Client: The target is a bacterial DUF3303 domain-containing protein: MKYMIIERYRPGRVKEIYERFDAKGRMMPEGVKYIGSWINTDVTVCYQLMESDSEEKLQEWIRCWSDLVDFEIVPVISSATARGKVFTK

The starting antibody Fv, numbered sequentially along each chain, is: VH: DVQLQESGPSLVKPSQTLSLTCSVTGDSSTRRNRSWIRKFPGNRLEYMGYVTYNGFTGYNPSLKSRISITRDTSKNQYYLDLNSVTTEDTATYYCANFSLHYWGQGTLVTVSA VL: DIVLTQSPATLSVTPGNSVSLSCRASQSVKPLLHWYQQKSHESPRLLIKFADTLESGIPSRFSGSGSGTDFTLSINSVETEDFGMYFCQQGYGSSVTFGGGTKLEIK

The predicted pose of the binder on its target:
């Protein structure tokens, strides 16, 4: 399943986030895939598209970052899938 | 600084429900996930589970039939309920942040008749 | 579940000497391994995160190393305030698990 992850960097922690990333990478467990991400121009919020076998697997990844980042997890589908869902019930 | 404080009864009888509260101060965010951990006599630590900011839970499989972790964001409080306790549930119970970097003081709960 | 085996169970040391504590995982946890200290009547305190990264405010005499399955916590020149329990912890896999602990005590 695909998830849009909204990562809100905790105040004053952005440098430590990038230092950890440079040293350890994203630290993705098996079953979690990074697809792409975009960061707001102030570098305080990251919008990251992920694929995961389950929310539990996604939480394993989140645990590596939850001291620095607040996460919002939004399950997402394509627009085509959404249109199909709306017109077939 | 963020502070976590566990509270609840120190003595619970077998077959009853153990109910604990984690109160959080110094952190105004509504987007925190919280964990519960216990330490048995003999210093064995067991991760019990977590609740996310939006109510998703992950439980230790050994506890899944008996455990409930919930939250009240208006009070910045997190709750642990463990049903049908036995003397083997005697432990010090901790709440912690999701990354387990910050732990509460802990509260000893004794289960005995 | 990933089993973490700590050795030795008890380590007696004279202050001023150096020690190493071992944590071995039943399967790879990469560097997603953390070390905690717990003194009597206190909550656990994070010492080392991600195998080798010293937590802010922790004395530099503490260090961590290892990857995969074998991890070591080292304390150079043990001080009297260092006595207590030491736990390793991993958050990789289906659930969080802890090692059985190493008690560091005065010789």

Consultant: Every structure and binding effect here is a computed prediction, not a measurement.

Client: Which binds more tightly, the starting design or a mutant with heavy Y53H and heavy F98L?

Consultant: The starting design, by a wide predicted margin, so it remains our baseline. Heavy Tyr53 rests against target Glu72 and hydrogen-bonds to the Ile73 backbone. Heavy Phe98 nestles among target Gln59, Ile62, Arg63 and Ser66. The mutant has no reliable pose. Smaller side chains may fill these sites poorly, but neither swap can be blamed alone.

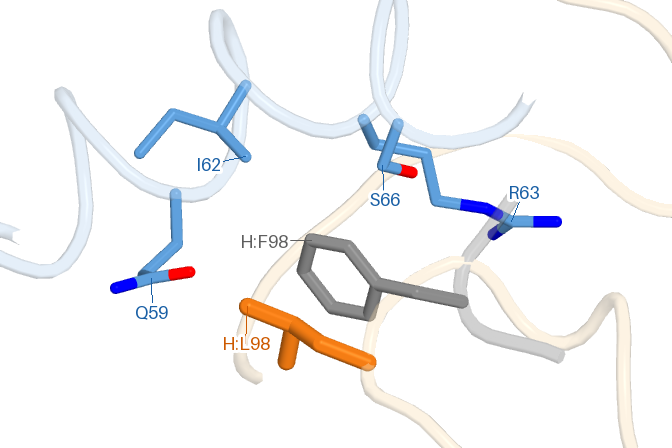
Heavy F98L, with the old side chain gray, the new one orange, and target Gln59, Ile62, Arg63 and Ser66 blue. Only one of the repeated predictions is pictured each time, with dashes for its possible hydrogen bonds; the discussion ignores those that don't recur across predictions.

Client: Are heavy S29G and light S94L together likely to make the binder stickier?

Consultant: No, predicted binding is about unchanged, and neither is kept. Heavy Ser29 only grazes target Asp70, so glycine has little to lose. Light Leu94 retains serine's backbone hydrogen bond to target Glu60 and adds contact with Glu56, without a net benefit for the pair.

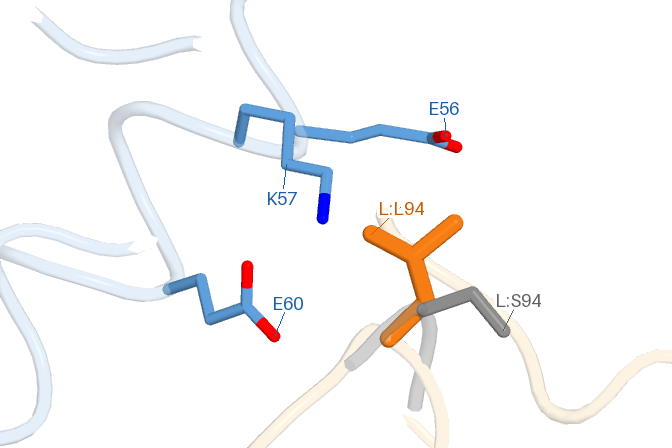
Light S94L beside target Glu56, Lys57 and Glu60.

Client: Would heavy R31D tighten or loosen the grip?

Consultant: Loosen it severely, the predictions say. Heavy Arg31 in CDR-H1 forms a salt bridge with target Glu72, despite lying near Arg8. With aspartate, the binder cannot be placed confidently. A negative charge may be unwelcome beside target Asp70 and Glu72.

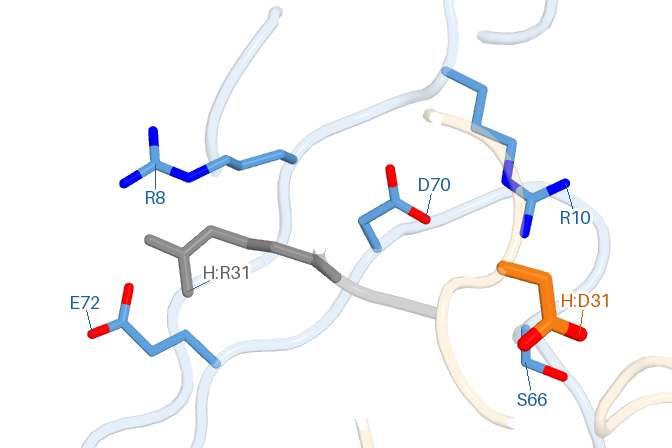
Heavy R31D laid onto the earlier design's pose, with target Arg8, Arg10, Ser66, Asp70 and Glu72.

Client: How does light V96L affect the bound state?

Consultant: It is predicted to stabilise it, and this mutant becomes the baseline. Both side chains reach from CDR-L3 to target Arg63, but the longer leucine plausibly fits better against arginine's hydrocarbon stem. Elsewhere, the light Tyr92 backbone gains a hydrogen bond to target Arg63, light Ser94 gains one to target Glu56, and heavy Arg31 settles against target Glu72.

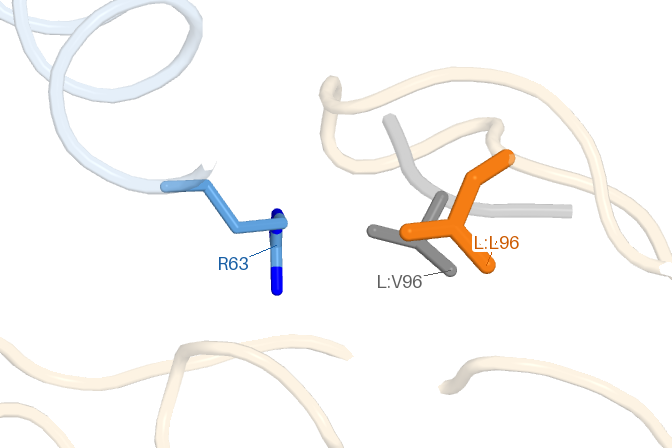
Light V96L beside target Arg63.

Client: Where does light T53E land relative to that baseline?

Consultant: Below it in predicted binding. Light Thr53 in CDR-L2 just brushes target Lys24. Glutamate forms salt bridges with target Arg20 and Lys24, but also approaches Glu16, while light Phe50 loses its backbone hydrogen bond to target Lys24. The repulsion and the lost bond may outweigh the new bridges.

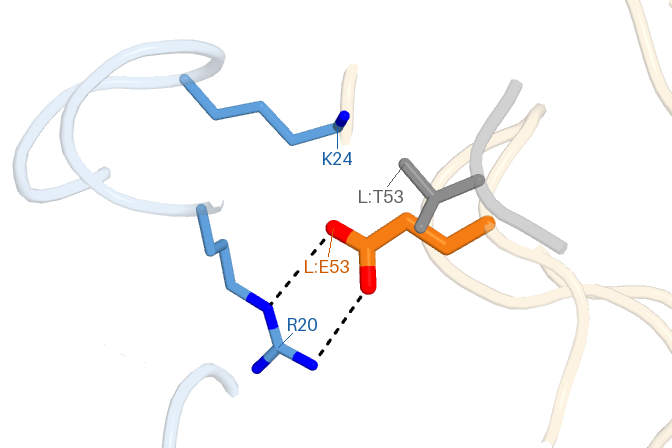
Light T53E with target Arg20 and Lys24.

Client: With heavy T52Y and light S94H, would the binder hold on more firmly?

Consultant: No, it is expected to hold far less firmly. Heavy Thr52 lies against target Gln59, and light Ser94 hydrogen-bonds to target Glu56. No dependable pose emerges for the mutant. Rings may crowd sites that suit small side chains, though either swap could be responsible.

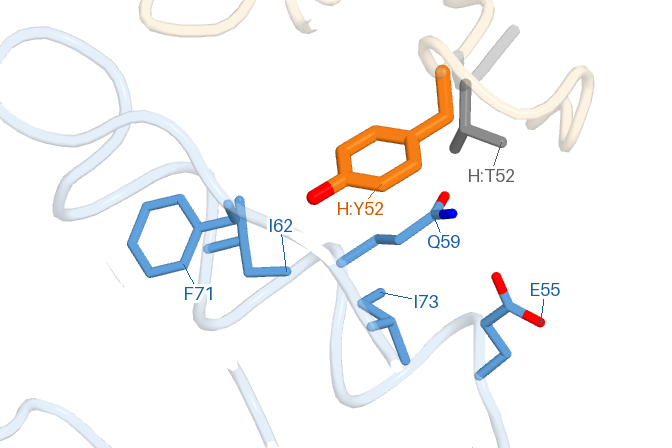
Heavy T52Y with target Glu55, Gln59, Ile62, Phe71 and Ile73.

Client: Compare light G91L with the baseline: which binds more tightly?

Consultant: The mutant is predicted to, so it becomes the baseline. Light Gly91 in CDR-L3 makes no lasting target contact, whereas leucine reaches target Cys64. Light Leu32 also gains contact with target Met27. Covering this nonpolar patch seems to outweigh losing the hydrogen bonds from heavy Tyr47 and the heavy Phe98 backbone to target Arg63.

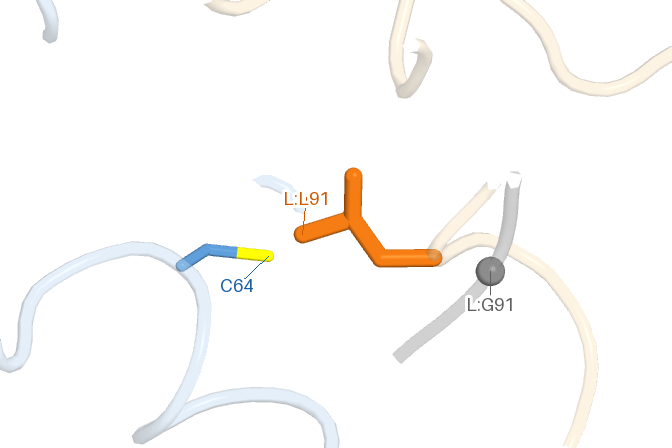
Light G91L beside target Cys64.

Client: Is light L96E likely to make the binder stickier?

Consultant: No, it is predicted to be far less sticky. Like leucine, glutamate lies along target Arg63, and it adds a salt bridge. However, light Leu91 moves from target Cys64 to Arg63. Stripping water from the carboxylate and disturbing that nonpolar contact probably cost more than the bridge returns.

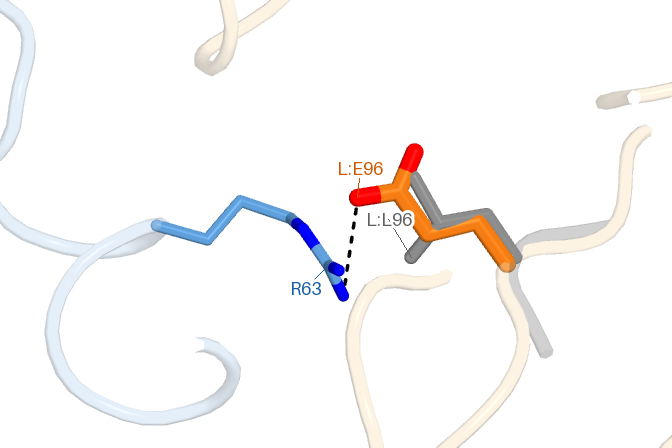
Light L96E beside target Arg63.

Client: Would heavy Y53Q with light L96S tighten or loosen the grip?

Consultant: Loosen it, as modelled. Heavy Gln53 hydrogen-bonds to the target Phe71 backbone, replacing tyrosine's contacts with target Glu72 and Ile73. Light Ser96 scarcely reaches target Arg63. Light Leu91 again leaves target Cys64 for Arg63, and heavy Arg31 loses its packing against target Glu72. Both swaps give up close contact, and their effects cannot be separated.

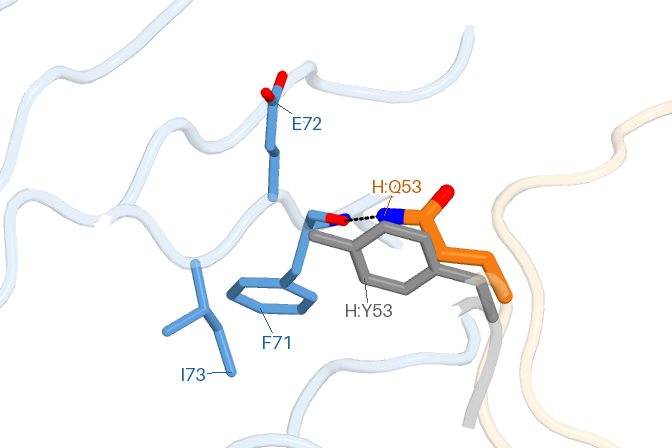
Heavy Y53Q with target Phe71, Glu72 and Ile73.

Client: How would you characterise the impact of heavy S99R on the bound state?

Consultant: The prediction is strong destabilisation. Heavy Ser99 in CDR-H3 makes a backbone hydrogen bond to target Ser66, while the mutant's pose is too uncertain to read. Repulsion from nearby target Arg10 and Arg63 is one possible cause.

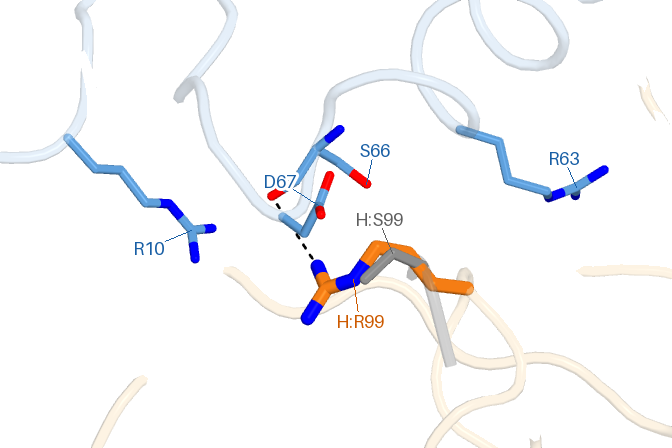
Heavy S99R with target Arg10, Arg63, Ser66 and Asp67.

Client: Where does heavy R31Q land?

Consultant: On par with the baseline in predicted binding, so arginine stays. Glutamine gives up the packing and salt bridge with target Glu72 and only skims Asp70. That bridge therefore looks dispensable, which suggests that aspartate's trouble here comes from its added negative charge.

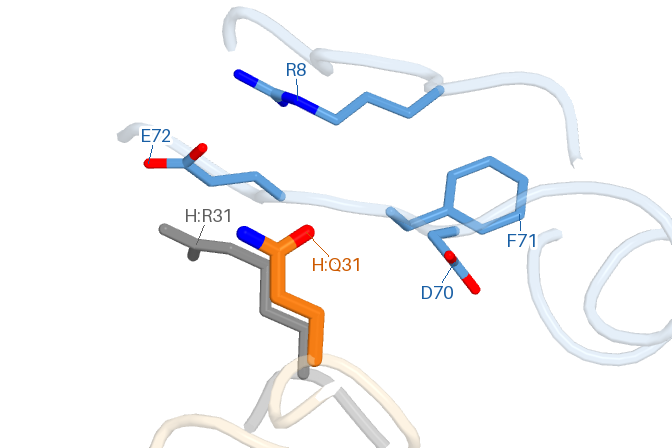
Heavy R31Q with target Arg8, Asp70, Phe71 and Glu72.

Client: Given heavy R31Y and heavy S99F, would the binder hold on more firmly?

Consultant: Yes, the predicted hold is firmer, and both swaps enter the baseline. Heavy Tyr31 spreads across target Arg8, Phe71 and Glu72, exchanging the Glu72 salt bridge for a hydrogen bond. Heavy Phe99 keeps the backbone bond to target Ser66 and adds contact with Cys64 and Asp67. Both rings plausibly help, but this mutant cannot divide the credit.

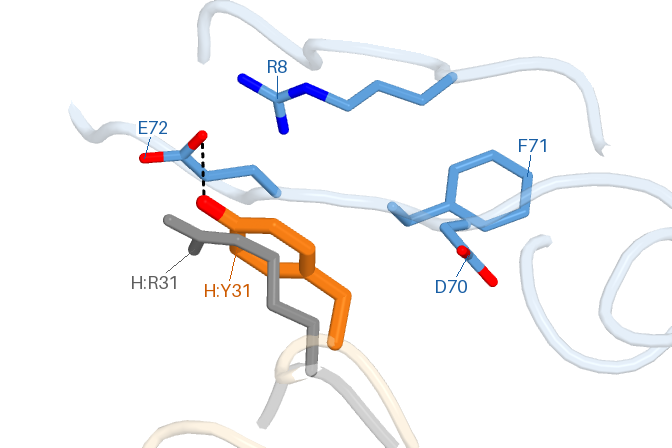
Heavy R31Y with target Arg8, Asp70, Phe71 and Glu72.

Client: Which binds more tightly, heavy F99N or that baseline?

Consultant: The baseline, by prediction. Heavy Asn99 still touches target Asp67 but loses the Cys64 contact and the backbone bond to Ser66. Light Leu32 picks up target Cys64, apparently without making up the difference. This single swap supports a contribution from the phenylalanine itself.

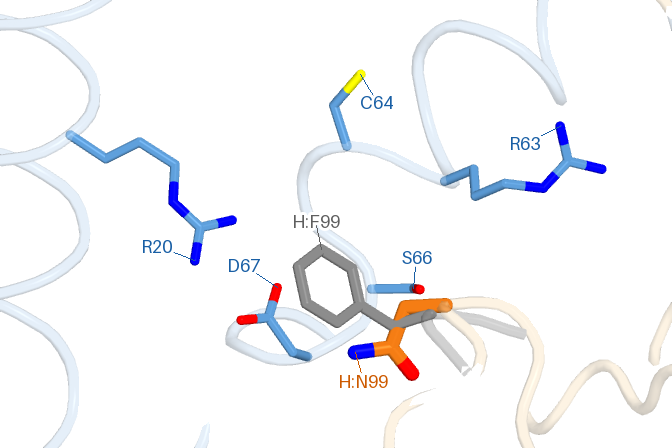
Heavy F99N with target Arg20, Arg63, Cys64, Ser66 and Asp67.

Client: Is heavy N54R likely to make the binder stickier?

Consultant: No, expected binding is much the same, and asparagine stays. Heavy Asn54 in CDR-H2 hardly meets target Glu55. Arginine forms a salt bridge with it and leans on target Ile73. The cost of immobilising a long, well-hydrated side chain may cancel those gains.

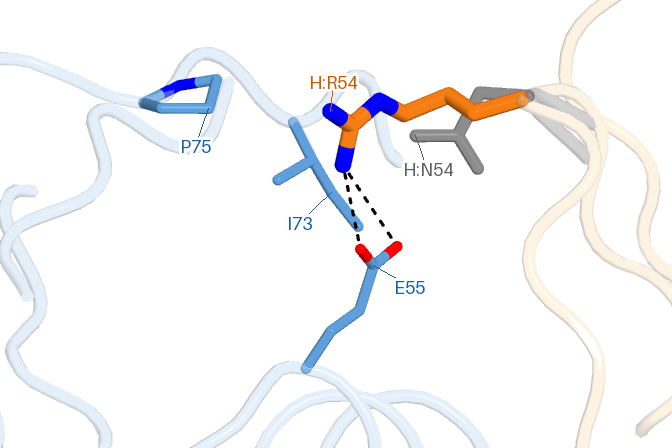
Heavy N54R with target Glu55, Ile73 and Pro75.

Client: Would heavy N54S tighten or loosen the grip?

Consultant: It is predicted to loosen it greatly. Serine makes only glancing contact with target Glu72 and Ile73, and the binder shifts position. Heavy Tyr31 leaves target Arg8 and Glu72 for Arg10 and the Asp67 backbone. That rearrangement may underlie the loss, but asparagine's sparse contacts do not explain why it happens.

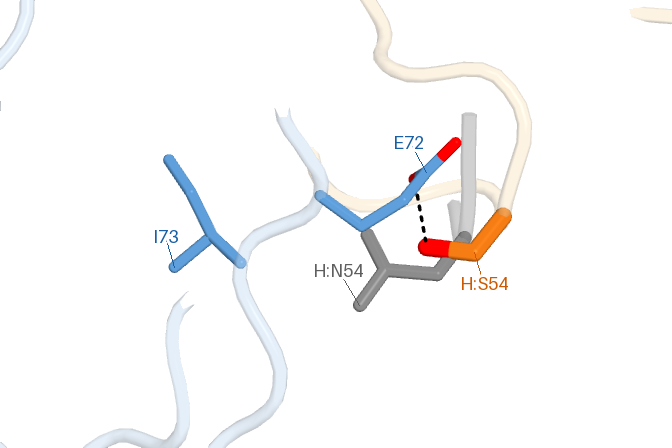
Heavy N54S with target Glu72 and Ile73, the old binder laid onto the new pose.

Client: What does light K49E do to the bound state?

Consultant: It destabilises the modelled complex, so lysine stays. Light Lys49, a framework residue, forms salt bridges with target Glu16 and Asp67, although Arg13 and Arg20 are close. Glutamate pairs with target Arg20 but loses both original bridges and faces Asp67's negative charge. This mixed patch seems to prefer lysine.

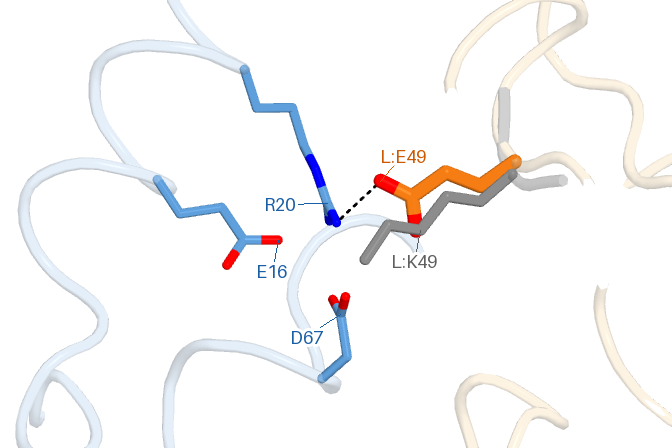
Light K49E with target Glu16, Arg20 and Asp67.

Client: Which design comes out best overall?

Consultant: The one carrying heavy R31Y, heavy S99F, light G91L and light V96L. It has a confidently modelled interface and is predicted to bind far better than the start. Its sequence is: VH: DVQLQESGPSLVKPSQTLSLTCSVTGDSSTYRNRSWIRKFPGNRLEYMGYVTYNGFTGYNPSLKSRISITRDTSKNQYYLDLNSVTTEDTATYYCANFFLHYWGQGTLVTVSA VL: DIVLTQSPATLSVTPGNSVSLSCRASQSVKPLLHWYQQKSHESPRLLIKFADTLESGIPSRFSGSGSGTDFTLSINSVETEDFGMYFCQQLYGSSLTFGGGTKLEIK

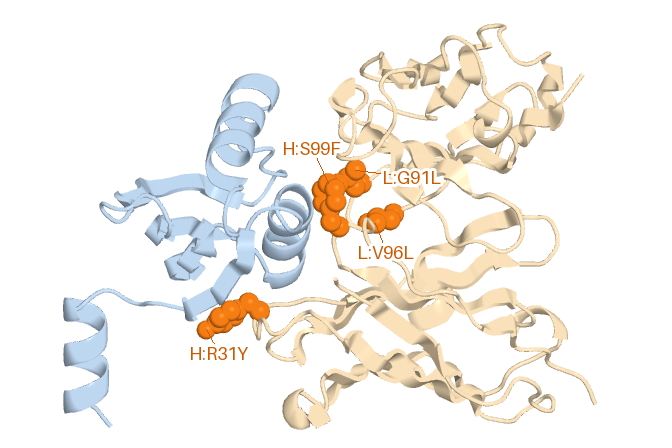
The whole final complex, with the target pale blue, the binder pale orange and side chains that differ from the start as orange spheres.

Client: What does this target want from a binder?

Consultant: The predictions favor nonpolar side chains around target Arg63 and Cys64: leucine at light 91 and 96, and phenylalanine at heavy 99. Heavy Phe98 lies on the same helix, while light Leu32 and Phe50 cover target Met27. Along the target strand around Glu72, they favor tyrosines at heavy 31 and 53, which can both pack and hydrogen-bond, though the evidence for these and for heavy Phe98 comes from paired swaps.

Polar contacts surround that core. Light Lys49 pairs with target Glu16 and Asp67, light Asp52 with target Lys24, and heavy Arg32 with target Asp70. Heavy 54 accepts asparagine or arginine.

The predictions disfavor aspartate at heavy 31, glutamate at light 49, 53 or 96, arginine or asparagine at heavy 99, serine at heavy 54, and rings introduced together at heavy 52 and light 94. Added salt bridges bring no predicted gain here, whereas every improvement involves a leucine or an aromatic ring fitting against the target.